User: A tyrosine on one of the target's strands lies among the hydrophobic residues of this site. The target is an ImmA/IrrE family metallo-endopeptidase from Enterococcus cecorum.

Target sequence: MNKALIDELIEKLVKECGTRDPFKIARQKNIIVLEEPLKEIKGYYNKIKRIQMIHINDELEYFERMFVCAHELGHALLHPNDQTNKLSTYSTVSTLKKEGEANYFATNLIVDGTVMWEIENPTNEQIMNFYGIPREMERFINR

Starting minibinder: MEELIERYRQTVPIVDDDGEEFTVTVTIDTVRDGDVTYLRLTIRVSDDDGTVEVTLEMIHRLR

Folding the sequences together gives this model.
């Protein structure tokens, strides 16, 4: 995973769009965000012709909804033509690399490392609780 | 012998980067076939004159 390239993309997006909110970024990039009853599927990305779509389970609570949107936005921006033609909760080896890139993108888009913290040197747990980052994403937090 | 248990359908007008108008129809079916239940998702994109341009279908087995 090329962290430097993803970091550069995030910086460019935040500057260009004026926000870290993945829903607002998607709108500005003409990426359609739909919320649907997806049962056990949290979300997915697809592209039909030139139309990019992010689909989010309509039962997710706020923080998970934000993270899932950011994750799928990562796919839309990093892997635009590598859409899923199967819905799955698991990945192959090559898909696993792309999932890692989307998770790194989502984590570091949501976590604003430029925010001045009232707590000196916050722990990863404090950062994750504040931004609603899933526990399994701790390894993607930049320190 | 397939049985439709539940259907959700959403139709959304969109405008692409070139200003062209399309309609996206998302259909999500919960389908039972014997002892197995599937989620079947169909996404259809049509232009403003109603011509179907592309359809995508995805299937996921539910627990």
């Amino acid at each position: 995973m090329n962290k430097a390239l993803i970091d550069e993309l995030i910086e460019k997006l935040v500057k260009e769009c004026g926000t870290r909110d993945p829903f607002k970024i998607a709108r500005q990039k003409n990426i359609i965000v739909l919320e649907e009853p997806l049962k056990e599927i949290k979300g997915y990305y697809n592209k039909i012709k030139r139309i990019q779509m992010i689909h989010i389970n309509d039962e997710l609570e706020y923080f998970e909804r934000m993270f899932v949107c950011a994750h799928e936005l990562g796919h839309a921006l990093l892997h635009p033509n590598d859409q899923t033609n199967k819905l799955s909760t698991y990945s192959t080896v090559s898909t696993l690399k792309k999932e890692g890139e989307a998770n790194y993108f989502a984590t570091n888009l949501i976590v604003d490392g430029t925010v001045m913290w009232e707590i000196e040197n916050p722990t990863n747990e404090q950062i994750m609780n504040f931004y609603g980052i899933p526990r399994e994403m701790e390894r993607f937090i930049n320190r | 012998m397939e049985e439709l248990i539940e259907r959700y359908r959403q139709t959304v007008p969109i405008v692409d980067d070139d200003g062209e108008e399309f309609t996206v129809t998302v259909t999500i079916d919960t389908v039972r076939d014997g002892d197995v239940t599937y989620l079947r998702l169909t996404i259809r994109v049509s232009d403003d004159d109603g011509t179907v341009e592309v359809t995508l279908e995805m299937i996921h087995r539910l627990r």

How do they meet?

Reply: The structures and binding outcomes here are all computed, and none has been measured. Four binder strands cover the site. Binder Leu41 and Ile43 rest against that tyrosine, target Tyr44, while acidic binder residues pair with target Lys39 and Arg50.

User: Does V12A with R44E make the association less stable?

Reply: Yes, it is predicted to be far less stable, so the starting sequence remains the working design. Binder Val12 covers target Leu34, whereas binder Arg44 has no consistent partner. The variant cannot be placed reliably, and neither mutation can be blamed alone.

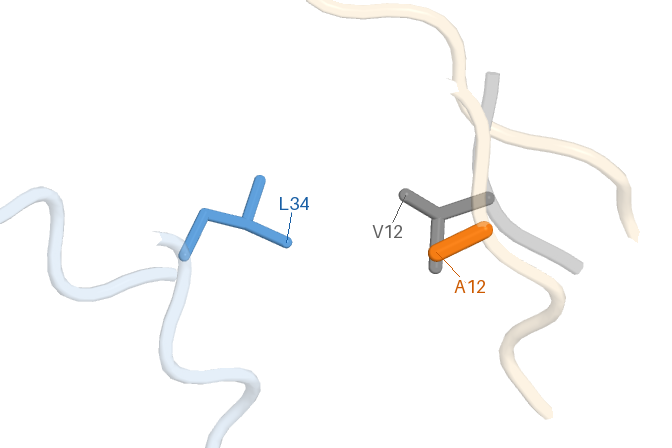
V12A laid onto the earlier pose near target Leu34, with the old side chain gray, the new orange and target residues blue. Here and below, any dashes link polar atoms that lie close in one sampled model; the discussion ignores those that don't recur across predictions.

User: Does the F22Y, T30W variant bind better or worse?

Reply: Neither; predicted binding is similar, and it is not adopted. On the binder's second strand, Tyr22 keeps target Ile51 but exchanges Arg50 for Lys49. Binder Trp30 meets target Lys39 more fully than threonine does, while binder Asp16 loses its salt bridge to target Arg50.

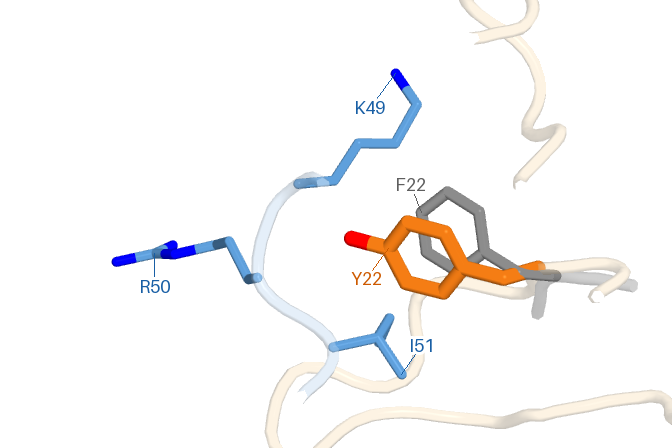
F22Y with target Lys49, Arg50 and Ile51.

User: If we make V45Y and L56T, do we lose affinity?

Reply: Yes, predicted affinity falls, so both are dropped. Binder position 45 moves from target Ile48 to Ile51, and binder Thr56 grazes target Ile48 rather than Asn85. The binder shifts, perhaps to accommodate the ring, losing polar links to target Lys39 and Asn30.

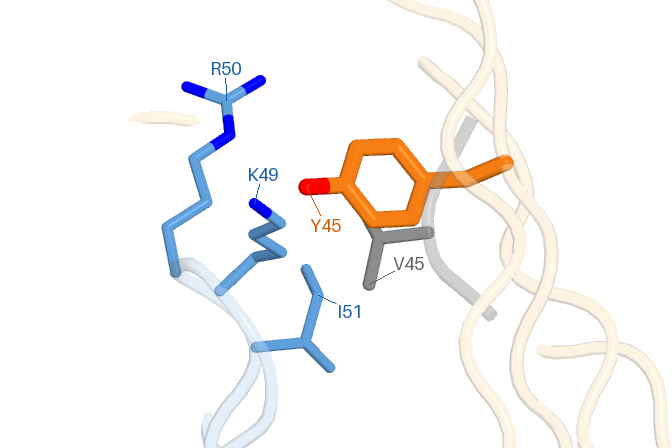
V45Y with target Lys49, Arg50 and Ile51, the old binder laid onto the new pose.

User: What affinity change is expected for L41A with H60L?

Reply: A large decrease is predicted, and neither is kept. Binder Leu41 normally touches target Tyr44 and Leu87, and binder His60 hydrogen-bonds to target Glu40. Alanine has less reach and leucine cannot make that bond, but without a dependable pose the cause is uncertain.

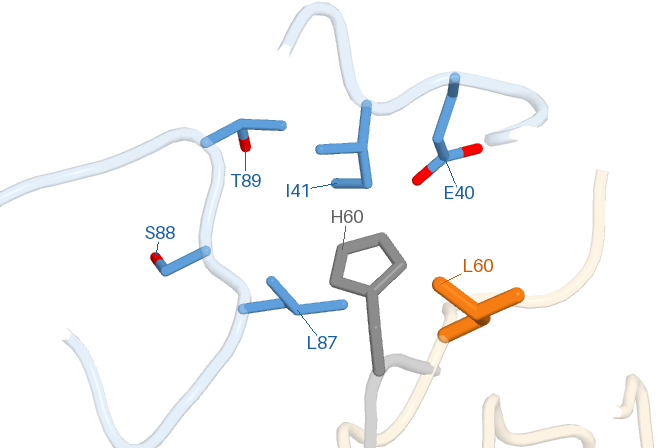
H60L laid onto the earlier pose, near target Glu40, Ile41 and Leu87.

User: Tell me if L41P compromises binding.

Reply: It doesn't; predicted binding strengthens, and L41P enters the working design. This third-strand proline only brushes target Tyr44 and gives up Leu87. Binder Ile43 also leaves that tyrosine, while binder Gln10 gains a hydrogen bond to the backbone of target Glu35. The local contacts don't explain the gain.

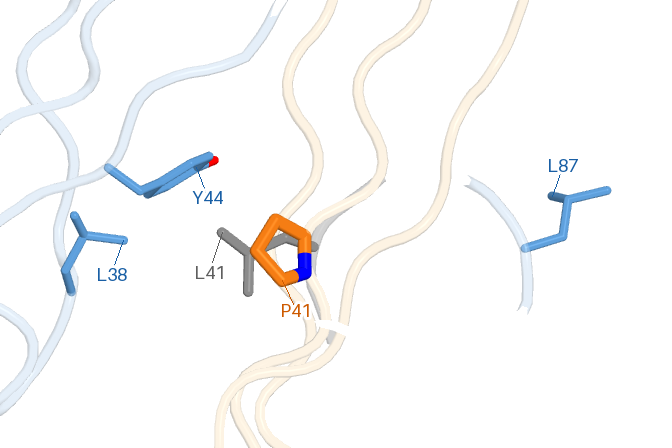
L41P with target Leu38, Tyr44 and Leu87.

User: Do I14V and M58F destabilize the association?

Reply: No, the modelled association becomes more stable, and both are carried forward. Binder Val14 retains target Ile32 and adds Ile51. Binder Phe58, like methionine, lies against target Ile41 and Tyr44, and binder Ile43 regains that tyrosine. An aromatic ring may suit this patch, though either mutation could be responsible.

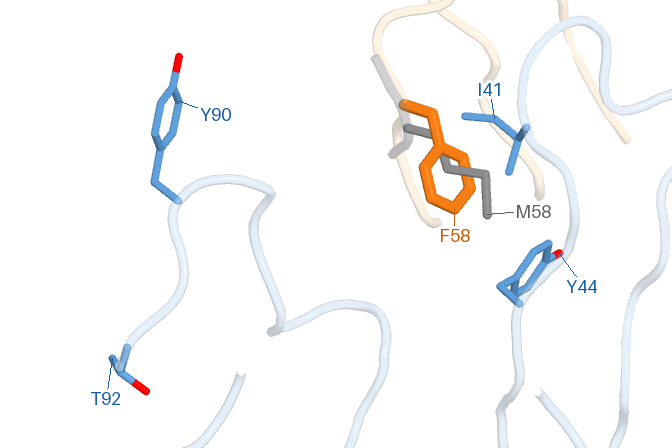
M58F with target Ile41, Tyr44, Tyr90 and Thr92.

User: Is binding better or worse with Y8M and L39F?

Reply: Far worse in the prediction, so the working design stands. Binder Tyr8 spans target Glu36 and Pro37, whereas methionine reaches only the proline. Binder Phe39 keeps target Leu38 and adds Lys39. Losing the tyrosine's broad face or crowding this target loop might be responsible.

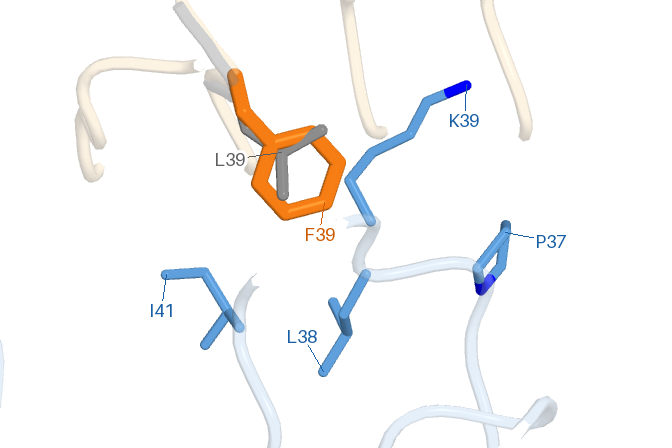
L39F with target Pro37, Leu38, Lys39 and Ile41.

User: Would L56P cost us affinity?

Reply: Yes, computed affinity falls, and leucine stays. Binder Leu56 sits against target Tyr44 and Asn85, while proline merely skims the tyrosine. Proline also lacks a backbone NH, which may unsettle the fourth strand, although the third accepts one at position 41.

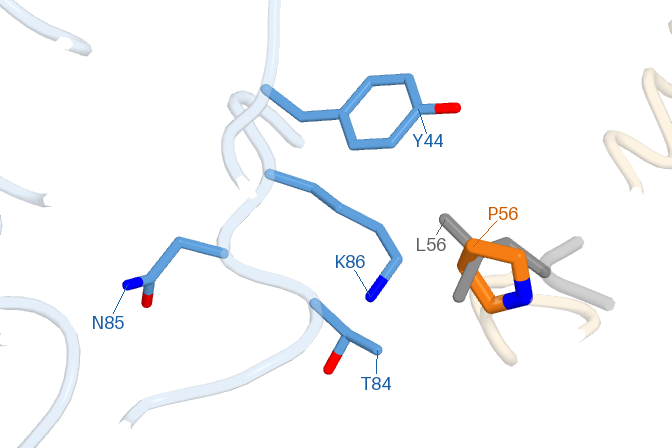
L56P with target Tyr44, Thr84, Asn85 and Lys86.

User: How should V54I with H60Y change affinity?

Reply: Hardly at all, by prediction, so neither is retained. Binder Ile54 extends from target Ile48 to Asn46 as well. Binder Tyr60 lies along target Lys39 and Glu40 as histidine does, one ring apparently standing in for another.

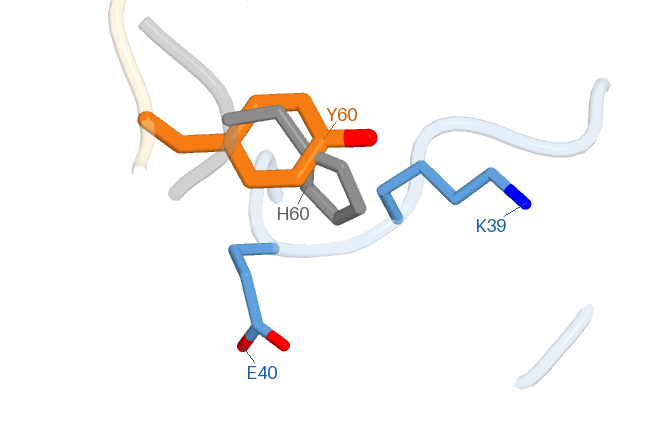
H60Y with target Lys39 and Glu40.

User: Tell me whether V54G with L56Q impairs binding.

Reply: No, predicted binding improves, and both join the working design. Binder Gly54 nearly lets go of target Ile48. Binder Gln56 covers it instead, leaving target Tyr44 and Asn85 and hydrogen-bonding to Asn46. Several contacts with target Lys49 disappear, including a salt bridge. The paired amides plausibly help, but glycine may contribute by making room.

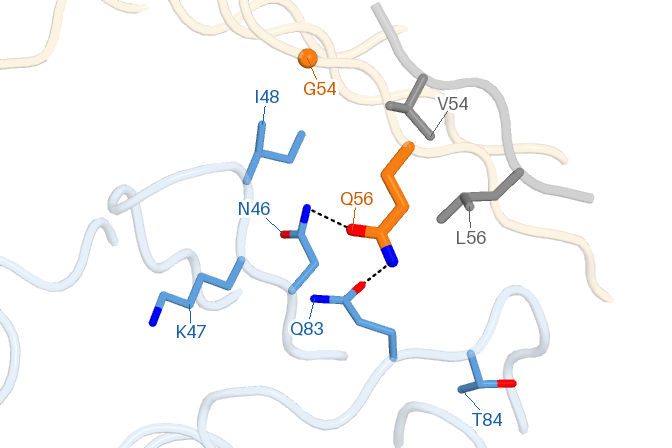
L56Q and V54G near target Asn46, Lys47 and Ile48, the old binder laid onto the new pose.

User: Does I28L make the complex less stable?

Reply: No, computed stability is much the same, and isoleucine stays. This second-strand side chain trades target Glu36 for Pro37 and Leu38, suggesting that either branching pattern fits here.

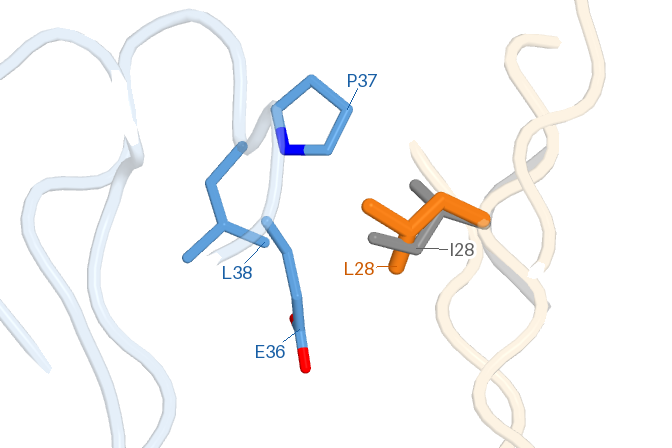
I28L with target Glu36, Pro37 and Leu38.

User: Does H60A bind better or worse than the working design?

Reply: Neither, according to the prediction, so it is left out. Binder His60 hydrogen-bonds to target Glu40 and the Leu87 backbone, while alanine simply touches Ile41 and Leu87. Those bonds apparently add little, perhaps because they replace bonds to water.

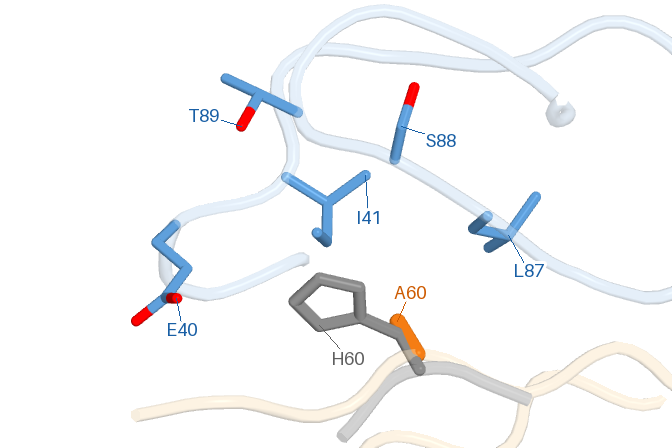
H60A with target Glu40, Ile41, Leu87 and Ser88.

User: If we make Q10Y and F58V, does affinity drop?

Reply: No, predicted affinity holds, though the pair is not adopted. Binder Tyr10 swaps the hydrogen bond to the target's Glu35 backbone for one to Glu36 and also covers Leu34. Binder Val58 leaves target Tyr44, Asn46 and Asn85, touching Lys86 and Leu87. A gain could be masking a loss.

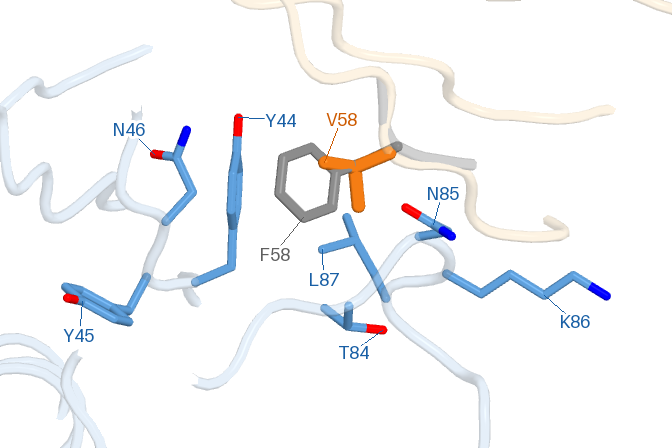
F58V with target Tyr44, Asn46, Lys86 and Leu87.

User: What is the expected affinity change for I43S?

Reply: None to speak of is predicted, and isoleucine remains. Binder Ile43 nestles among target Tyr44, Ile48, Met53 and His55. Serine gives up those contacts but hydrogen-bonds to target Asn46, which may compensate.

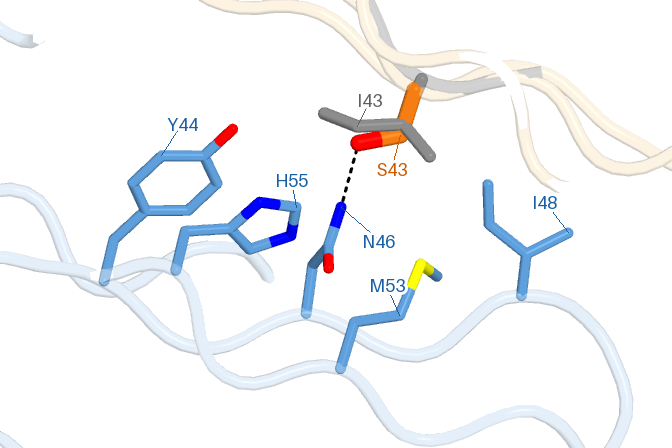
I43S with target Tyr44, Asn46, Ile48, Met53 and His55.

User: Is binding compromised by D16L with Q56E?

Reply: No, modelled binding is intact but no better, so neither is kept. Binder Leu16 touches target Arg50 without aspartate's salt bridge, and binder Glu20 forms one instead. Binder Glu56, shaped like glutamine, preserves the hydrogen bond to target Asn46 and the contact with Ile48.

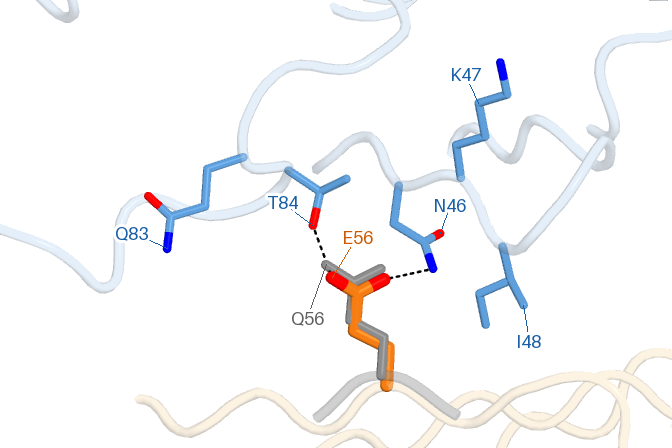
Q56E with target Asn46, Lys47 and Ile48.

User: Does D17E weaken the association?

Reply: No, predicted stability barely moves, and aspartate stays. In a binder loop, Asp17 hydrogen-bonds to target Asn30, which the longer glutamate only grazes. That bond appears dispensable.

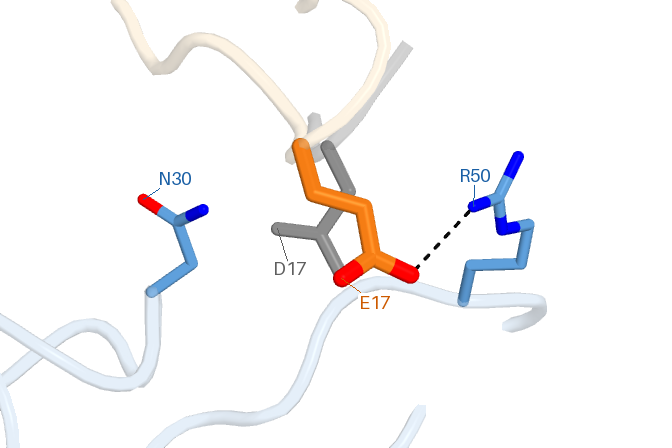
D17E with target Asn30 and Arg50.

User: Would the Q56R variant bind better or worse?

Reply: Worse; predicted binding drops, so glutamine stays. Binder Arg56 abandons target Asn46 and Ile48 to lie against Tyr44 and hydrogen-bond to Thr84. Elsewhere, a salt bridge to target Lys49 forms and one to Arg50 breaks. Arginine may be too long for glutamine's niche.

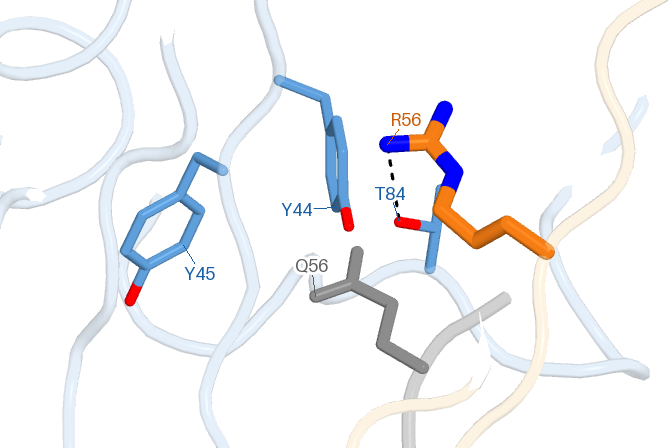
Q56R with target Tyr44, Tyr45 and Thr84, the old binder laid onto the new pose.

User: Which design comes out best overall?

Reply: The one carrying I14V, L41P, V54G, L56Q and M58F. It is predicted to bind far better than the start, with a confidently modelled interface.

Final sequence: MEELIERYRQTVPVVDDDGEEFTVTVTIDTVRDGDVTYLRPTIRVSDDDGTVEGTQEFIHRLR

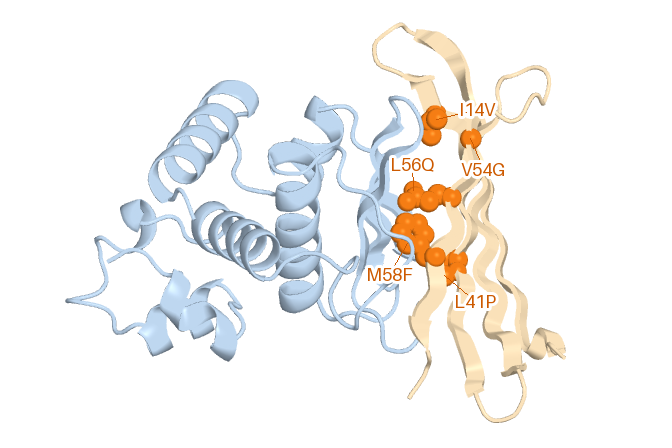
The final complex, with the target pale blue, the binder pale orange and side chains that differ from the start as orange spheres.

User: What does this target want from a binder?

Reply: The predictions favor a largely hydrophobic sheet with well-placed polar groups. Binder Pro41, Ile43 and Phe58 surround target Tyr44, and the backbone of binder Ile59 hydrogen-bonds to target Asn85 and Leu87. Only the proline's benefit is isolated; Val14 with Phe58, and Gly54 with Gln56, are favored as pairs. At binder position 56, they favor a glutamine-sized polar side chain reaching target Asn46 and Ile48, and disfavor proline and arginine.

They also favor keeping binder Tyr8 on target Pro37, and the binder's aliphatic Val12, Leu39 and Val45 on target Leu34, Leu38 and Ile48 respectively, though that evidence comes from double mutations. L41A with H60L is another combination to avoid. Acidic binder residues complement target Lys39 and Arg50, while binder positions 17, 28, 43 and 60 each accept a substitution with little predicted effect.